# Mutating a nanobody against Kurthia isochorismatase

The target is an isochorismatase from Kurthia, possibly a single domain of it. The site is a largely helical surface mixing hydrophobic and charged residues. All structures here, and all verdicts on whether binding rises, falls or holds, come from computation rather than measurement.

Target sequence: MTKEQFLAVMDDFVDGAIGEVALDESLQYVGVDSMRMMMAVEAFRASGSDVTFVELVRNPTLAAWMERIVK

Starting nanobody: QVQLVESGGSLVQPGGSLRLSCAASGRTLFVNTMGWFRQAPGKEREFVAAIVLYNGRTNYADSAKGRFTLSRDNTKNTVYLQMNSLKPDDTAVYYCAASDKLYPTTNPEEYDYWGQGTQVTVSS

Modelled complex:
């Protein structure tokens, strides 16, 4: 999954615009709750990622998810 | 880290055109915005233009609007500043800069990496 694809997916899951989100800010603060994280995992896995829900919950920031998911 | 390499600075006549390039290399995962600043002798560094790499959103200083166009090639981690209708007031050292922000920031303090600069001179 490219950085462009990852950020496009995340723009659908955050409250507001992804451009307003700091890379090290908790995604929970911008509306990414457990249900949205589960939906995001499904979107990432549909794109060929092997990411798990536990990995995303452990450190819920754009920076951490980009390091795990972006090629 | 991130290295930024500018090229394309030259001497041109008023009314001429010039294309600047800036290539980013190294650990570019968090290079999300690239921009251009310039500094003329005896003046403070000023914002020229910035582009958000993932979606192409741009921001231009008033002095650049209508004359300069910023574009990107993400396959090369490179941005281009096309400068048309150049005026003597555009004479400056042009600096490429990179930021982790997902918006086209005008604030130089939000840029983490800077190139060495390339000289643009507009004179008869």
């Amino acid at each position: 999954m490219t950085k462009e694809q990852f950020l496009a997916v995340m723009d659908d899951f955050v409250d507001g615009a992804i451009g307003e989100v700091a890379l090290d800010e908790s995604l929970q603060y911008v509306g990414v709750d457990s249900m949205r994280m589960m939906m995001a995992v499904e979107a990432f896995r549909a794109s060929g990622s092997d990411v798990t829900f536990v990995e995303l919950v452990r450190n819920p920031t754009l920076a951490a998810w980009m390091e795990r998911i972006v090629k | 880290q991130v290295q930024l390499v500018e090229s394309g600075g030259s001497l041109v006549q008023p009314g001429g055109s010039l294309r600047l390039s800036c290539a980013a290399s190294g650990r570019t995962l968090f290079v999300n915005t690239m921009g251009w600043f310039r500094q003329a002798p005896g003046k403070e560094r000023e914002f020229v233009a910035a582009i958000v790499l993932y979606n192409g959103r741009t921001n231009y200083a008033d002095s650049a609007k209508g004359r300069f166009t910023l574009s990107r090639d993400n396959t090369k981690n490179t941005v281009y500043l096309q400068m048309n209708s150049l005026k003597p007031d555009d004479t400056a050292v042009y600096y490429c800069a990179a930021s982790d922000k997902l918006y086209p920031t005008t604030n130089p303090e939000e840029y983490d990496y800077w190139g060495q600069g390339t000289q643009v001179t507009v004179s008869s």

Numbering is sequential along each chain. Mutated residues are always the nanobody's.

## Leu29Ile/Val31Tyr/Tyr103Gly

In CDR1, Leu29 packs against target Met66, Glu67 and Val70, and both Leu29 and Val31 make backbone hydrogen bonds to target Lys3. CDR3's Tyr103 grazes target Gly19. Could these mutations boost predicted binding?

Prediction: No, binding likely falls sharply. No reliable pose emerges, so the cause is unclear.

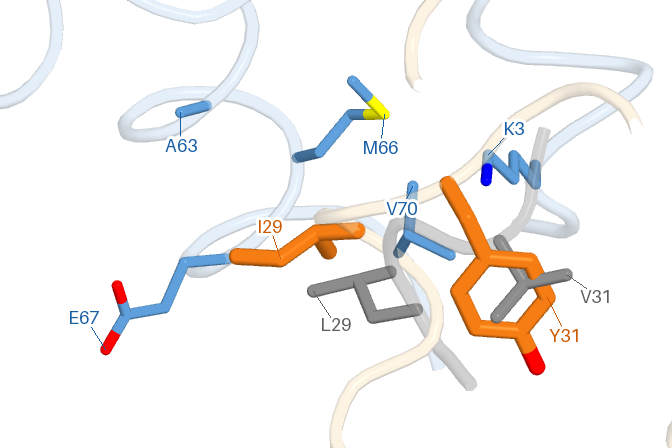
Leu29Ile/Val31Tyr near target Lys3, Met66 and Val70, with old side chains gray, new ones orange and target residues blue. In every panel, a dashed line is a polar contact in that particular model; the discussion ignores those that don't recur across predictions.

## Val31Ile/Tyr54Asp

Val31 bonds to target Lys3, while CDR2's Tyr54 lies against target Leu7 and Ile18. If built, would this mutant be expected to beat the starting design?

Prediction: Probably not; it would fall short. Ile31 keeps its bond, but Asp54 touches only Leu7, and binder Thr28 loses its backbone bond to Lys3. A small, charged side chain probably covers this hydrophobic patch poorly.

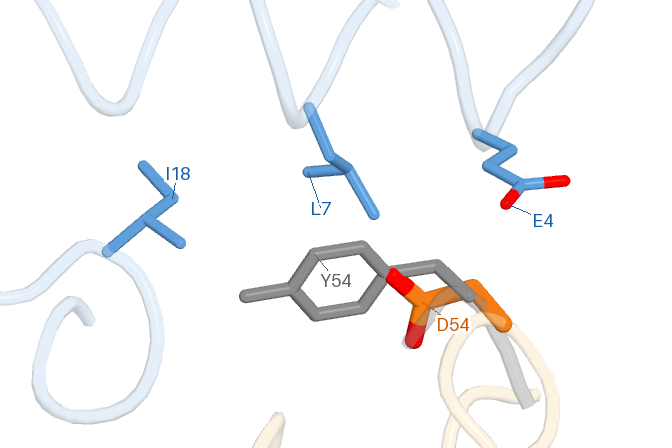
Tyr54Asp beside target Glu4, Leu7 and Ile18.

## Leu29Val/Tyr54Phe/Leu102Phe

Leu29 meets the target's Met66 helix. Tyr54 and CDR3's Leu102 share target Leu7 and Ile18, with Leu102 also reaching Gly19. Which way does predicted affinity move?

Prediction: Steeply downward, with no dependable pose. All three stay hydrophobic, so shape may matter as much as greasiness.

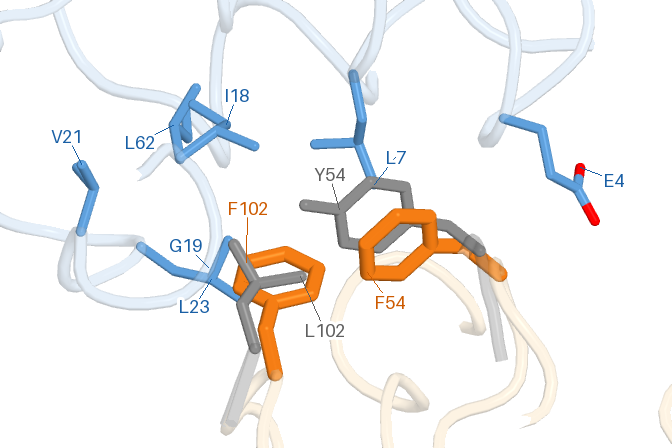
Leu102Phe and Tyr54Phe near target Leu7, Ile18 and Gly19.

## Phe30Trp/Val31Tyr/Tyr54His

CDR1's Phe30 nestles among target Leu23, Ala63, Met66 and Glu67. Val31 bonds to Lys3, and Tyr54 covers Leu7 and Ile18. Is modelled binding better than the starting design's?

Prediction: No, it declines greatly, and the placement is uncertain. Bulkier rings may crowd CDR1.

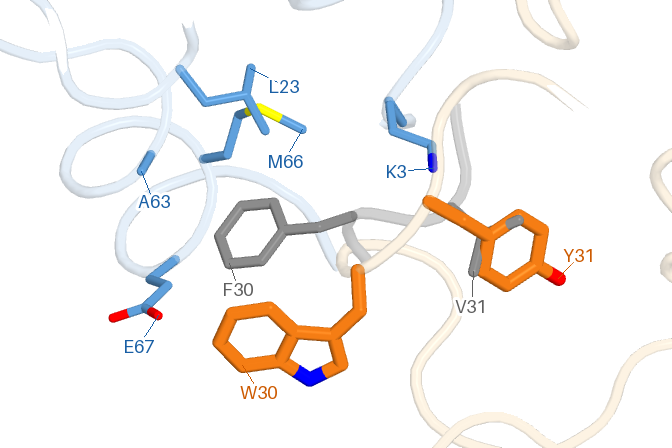
Phe30Trp/Val31Tyr overlaid on the earlier pose, near target Lys3, Leu23 and Met66.

## Leu29Phe/Tyr54Phe/Leu102Lys

Leu29 rests on target Met66, Glu67 and Val70, while Tyr54 and Leu102 contact Leu7 and Ile18. Could this combination strengthen predicted binding?

Prediction: No, it likely weakens it severely. No convincing complex forms; lysine may be ill suited to Leu102's hydrophobic surroundings.

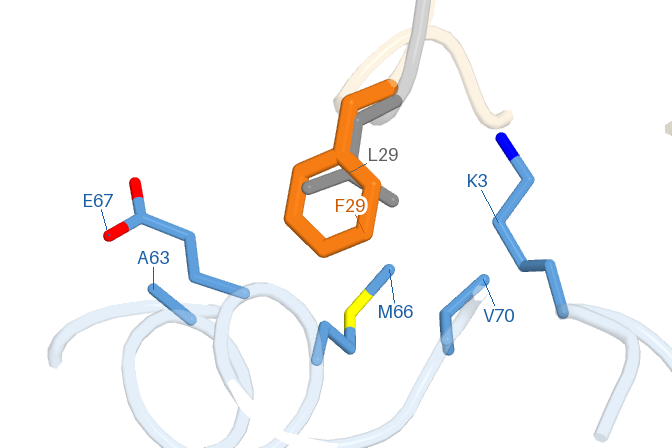
Leu29Phe overlaid on the earlier pose, near target Met66, Glu67 and Val70.

## Asp100Asn/Tyr103Arg

In CDR3, Asp100 sits against target Leu23, and Tyr103 only brushes Gly19. Would this mutant be expected to outdo the starting design?

Prediction: Most likely, yes, and it becomes the best design so far. Asn100 keeps Leu23, and Arg103 hydrogen-bonds to Gly19's backbone. Binder Tyr54 gains a bond to target Asp11, while binder Asn32 loses one to Lys3 and Leu102 leaves Gly19. Arginine's long reach and hydrogen-bond donors plausibly help, though neither mutation is tested alone.

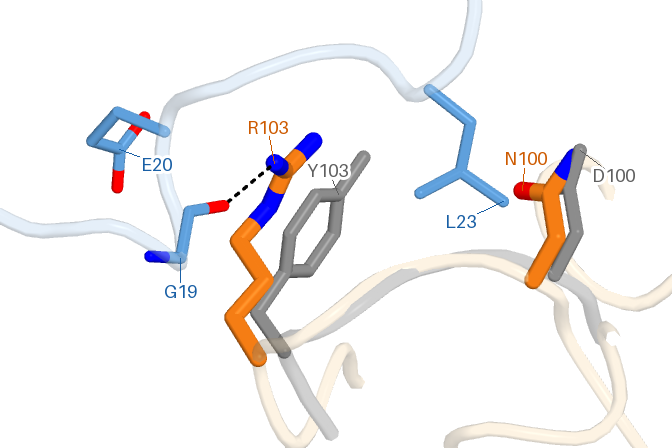
Asp100Asn/Tyr103Arg beside target Gly19, Glu20 and Leu23.

## Tyr54Phe/Arg57Lys/Glu109Arg

Tyr54 now touches target Glu4, Leu7 and Ile18 and bonds to Asp11. Arg57 (CDR2) and Glu109 (CDR3) make no lasting target contact. Where does computed affinity go?

Prediction: Upward, and all three mutations carry forward. Phe54 gives up the hydrogen bond but packs against Glu4, Leu7, Ala8, Asp11 and Ile18. Lys57 and Arg109 stay off the target. Broader ring packing may help, but the credit cannot be separated.

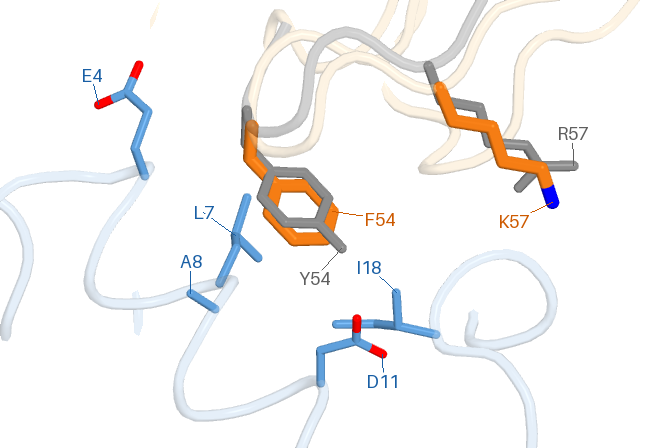
Tyr54Phe and Arg57Lys, with target Leu7, Ala8, Asp11 and Ile18.

## Thr28Glu/Phe30Val

CDR1's Thr28 makes a backbone bond to target Lys3, and Phe30 spans Leu23, Ala63, Met66 and Glu67. Does modelled binding improve on the best design so far?

Prediction: No, it drops heavily, leaving no trustworthy pose. Valine may be too small to replace the ring.

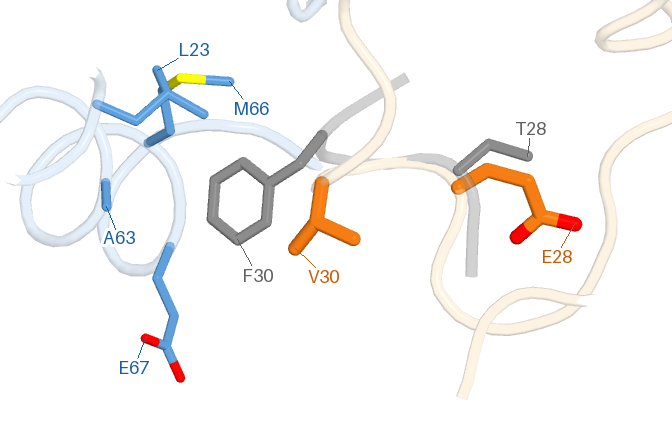
Thr28Glu/Phe30Val near target Leu23, Ala63 and Met66.

## Leu29Lys/Asn32Asp

Leu29 lies on target Met66, Glu67 and Val70. CDR1's Asn32 skims Lys3, Leu7, Leu23 and Met66. Could these charges raise predicted binding?

Prediction: No, they likely cut it drastically. No pose is secure, perhaps because burying charges against hydrophobic residues is costly.

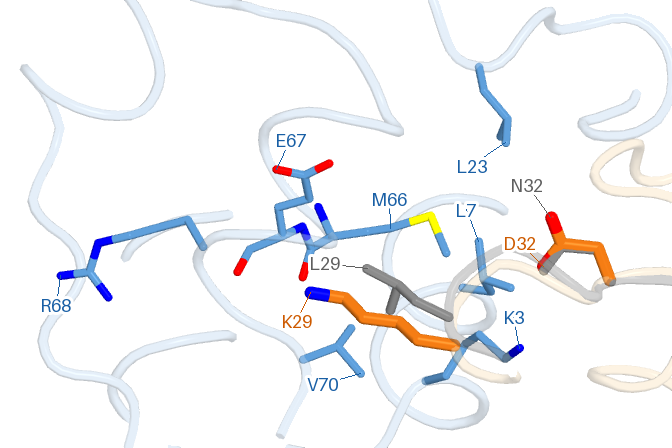
Leu29Lys/Asn32Asp overlaid on the earlier pose, near target Lys3, Leu23 and Met66.

## Leu29Thr/Phe30Ile/Phe54Met

Leu29 and Phe30 grip the target's Met66 helix, and Phe54 covers the patch around Leu7. Would this mutant be expected to beat the best design so far?

Prediction: Probably not; it would fall far short, without a credible pose. Losing both rings and shortening residue 29 may sacrifice too much packing.

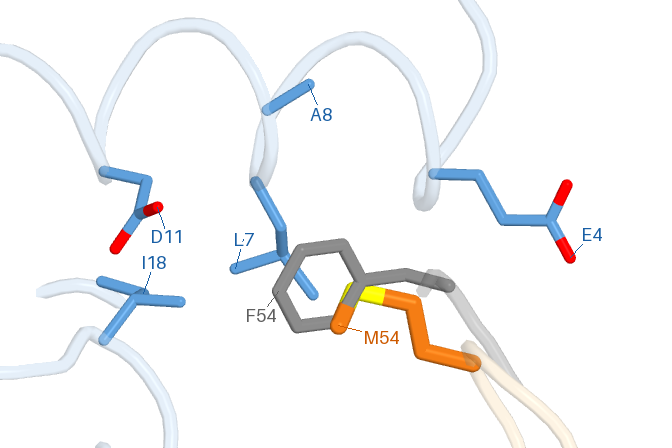
Phe54Met near target Leu7, Ala8 and Ile18.

## Phe54Tyr/Asn100Asp/Pro108Glu

Phe54 contacts target Glu4, Leu7, Ala8, Asp11 and Ile18. Asn100 touches Leu23, and CDR3's Pro108 has no stable contact. Which way does predicted affinity shift?

Prediction: It stays roughly put, so the mutant is not kept. Tyr54 trades Ala8 packing for the Asp11 hydrogen bond, Asp100 holds Leu23, and Glu108 stays clear. Either ring seems acceptable at 54.

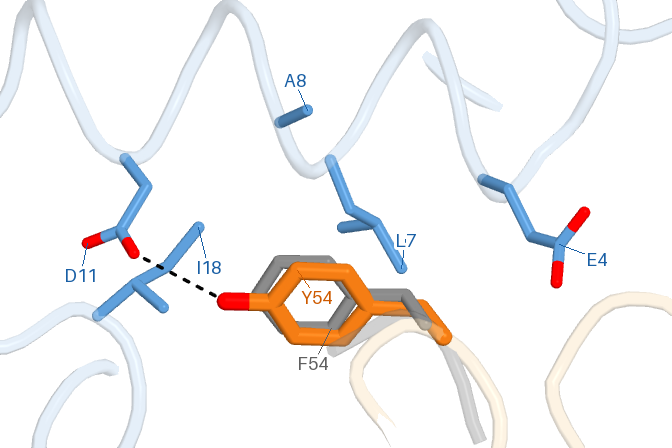
Phe54Tyr beside target Leu7, Ala8 and Asp11.

## Phe30Leu/Phe54Ala/Arg103Glu

Phe30 sits by target Leu23 and Met66, Phe54 by Leu7 and Ile18, and Arg103 bonds to Gly19's backbone. Is modelled binding improved?

Prediction: No, it is far weaker, with no settled pose. Smaller side chains probably leave gaps, and glutamate cannot donate arginine's hydrogen bond.

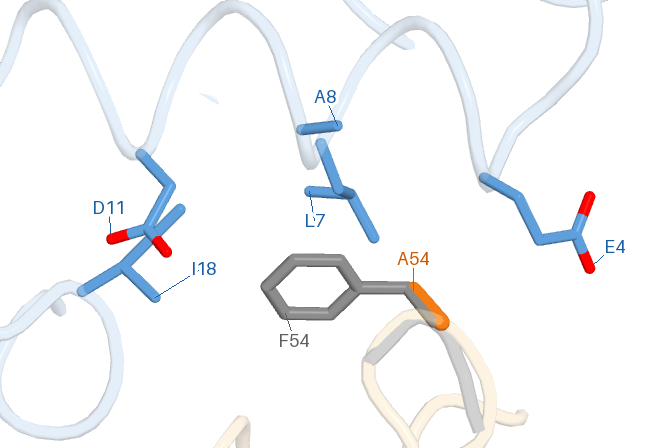
Phe54Ala overlaid on the earlier pose, near target Leu7, Ala8 and Ile18.

## Asn32Leu/Asn100Asp/Pro108Glu

Asn32 only grazes target Lys3, Leu7, Leu23 and Met66. Asn100 meets Leu23, and Pro108 makes no regular contact. Could these mutations boost predicted binding?

Prediction: Yes, they likely do, giving a new best design so far. Leu32 packs against Lys3 and Leu23, Asp100 keeps Leu23, and Glu108 remains off the target. The latter two mutations brought no gain alongside Phe54Tyr, which points to leucine filling a loosely packed spot.

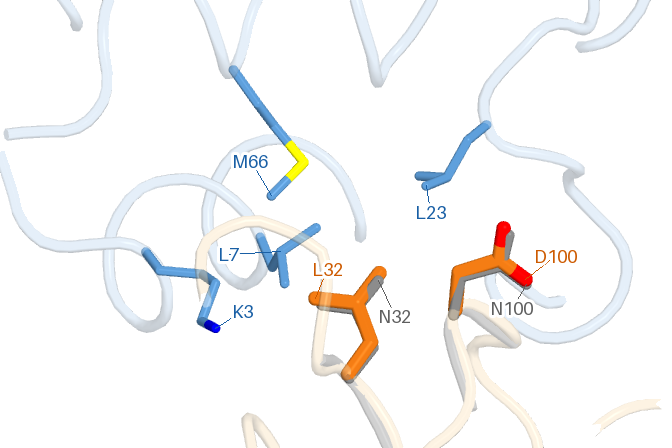
Asn32Leu and Asn100Asp beside target Lys3, Leu23 and Met66.

## Thr28Trp/Leu29Phe/Phe54Val

Thr28 and Leu29 bond to target Lys3, Leu29 also lies on the Met66 helix, and Phe54 covers Leu7 and Ile18. Would this mutant be expected to surpass the best design so far?

Prediction: Probably not; it would trail badly. With no firm pose, crowding in CDR1 and lost packing at 54 are both possible causes.

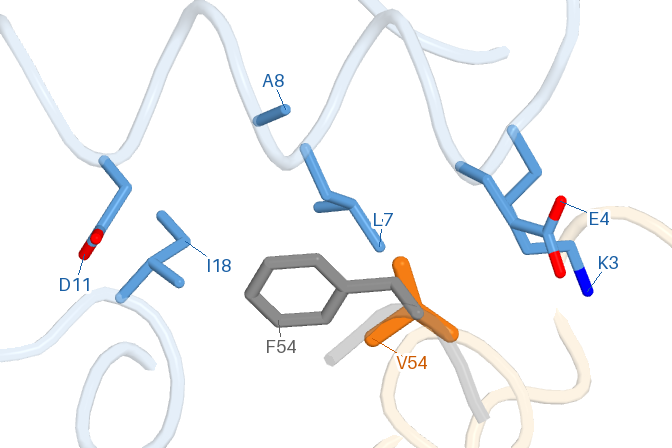
Phe54Val near target Leu7, Asp11 and Ile18.

## Leu29Val/Phe54Tyr/Asp100Glu

Leu29 bonds to target Lys3 and touches Met66, Glu67 and Val70. Phe54 covers the Leu7 patch, and Asp100 meets Leu23. Where does computed affinity move?

Prediction: Sharply downward. Val29 keeps Met66 and Val70 but loses Lys3 and Glu67, and Glu100 scarcely reaches Leu23. Tyr54 bonds to Asp11, and binder Arg27 gains a salt bridge to Glu67, without offsetting the loss. Since tyrosine seemed acceptable earlier, positions 29 and 100 are the likelier causes.

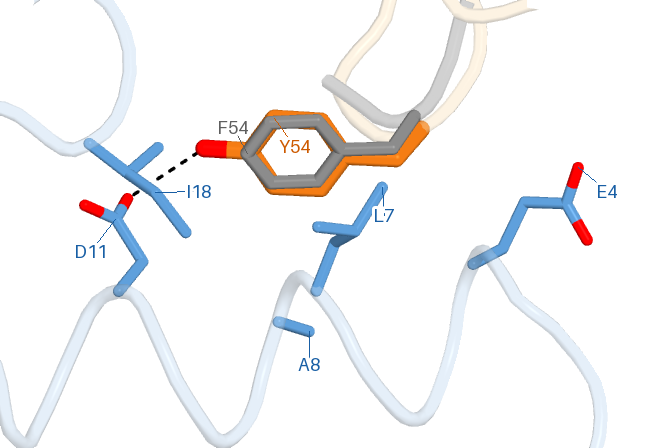
Phe54Tyr beside target Leu7, Asp11 and Ile18.

## Leu29Thr/Asp100Ser/Leu102Val

Leu29 contacts the target's Met66 helix, Asp100 touches Leu23, and Leu102 meets Leu7 and Ile18. Does modelled binding improve on the best design so far?

Prediction: No, it declines steeply, and no reliable pose is found. The shorter side chains may not reach their partners.

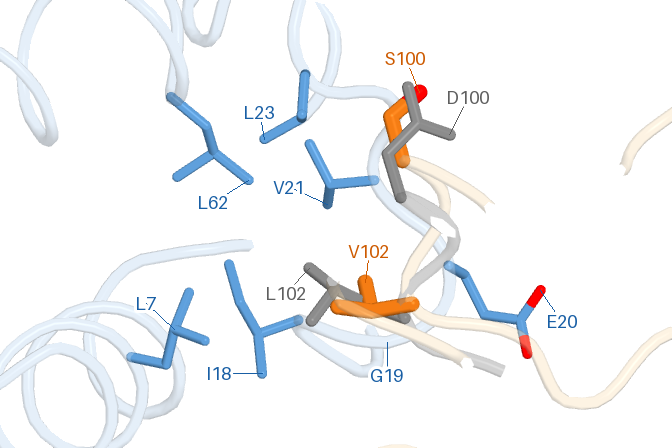
Leu102Val and Asp100Ser near target Leu7, Ile18 and Leu23.

## The resulting design

The best design overall carries Asn32Leu/Tyr54Phe/Arg57Lys/Tyr103Arg/Pro108Glu/Glu109Arg. It is predicted to bind far better than the start, with a confidently modelled interface.

Final sequence: QVQLVESGGSLVQPGGSLRLSCAASGRTLFVLTMGWFRQAPGKEREFVAAIVLFNGKTNYADSAKGRFTLSRDNTKNTVYLQMNSLKPDDTAVYYCAASDKLRPTTNEREYDYWGQGTQVTVSS

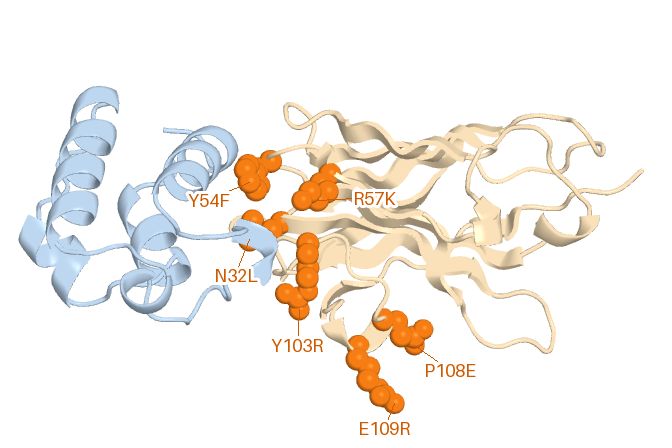
The whole complex, with the target pale blue, the nanobody pale orange and mutated side chains as orange spheres.

## What this target wants

The predictions favor a CDR1 whose backbone bonds to target Lys3, with Leu29 and Phe30 against the Met66 helix and a leucine at 32 reaching Leu23. Every mutant altering 29 or 30 fares far worse, though always with other mutations present.

They also favor phenylalanine or tyrosine at 54 and leucine at 102 over target Leu7 and Ile18, aspartate or asparagine at 100 beside Leu23, and arginine at 103 bonding to Gly19's backbone. They argue against resizing Leu29 or Phe30, removing the ring at 54, and placing charges at 29, 54 or 102.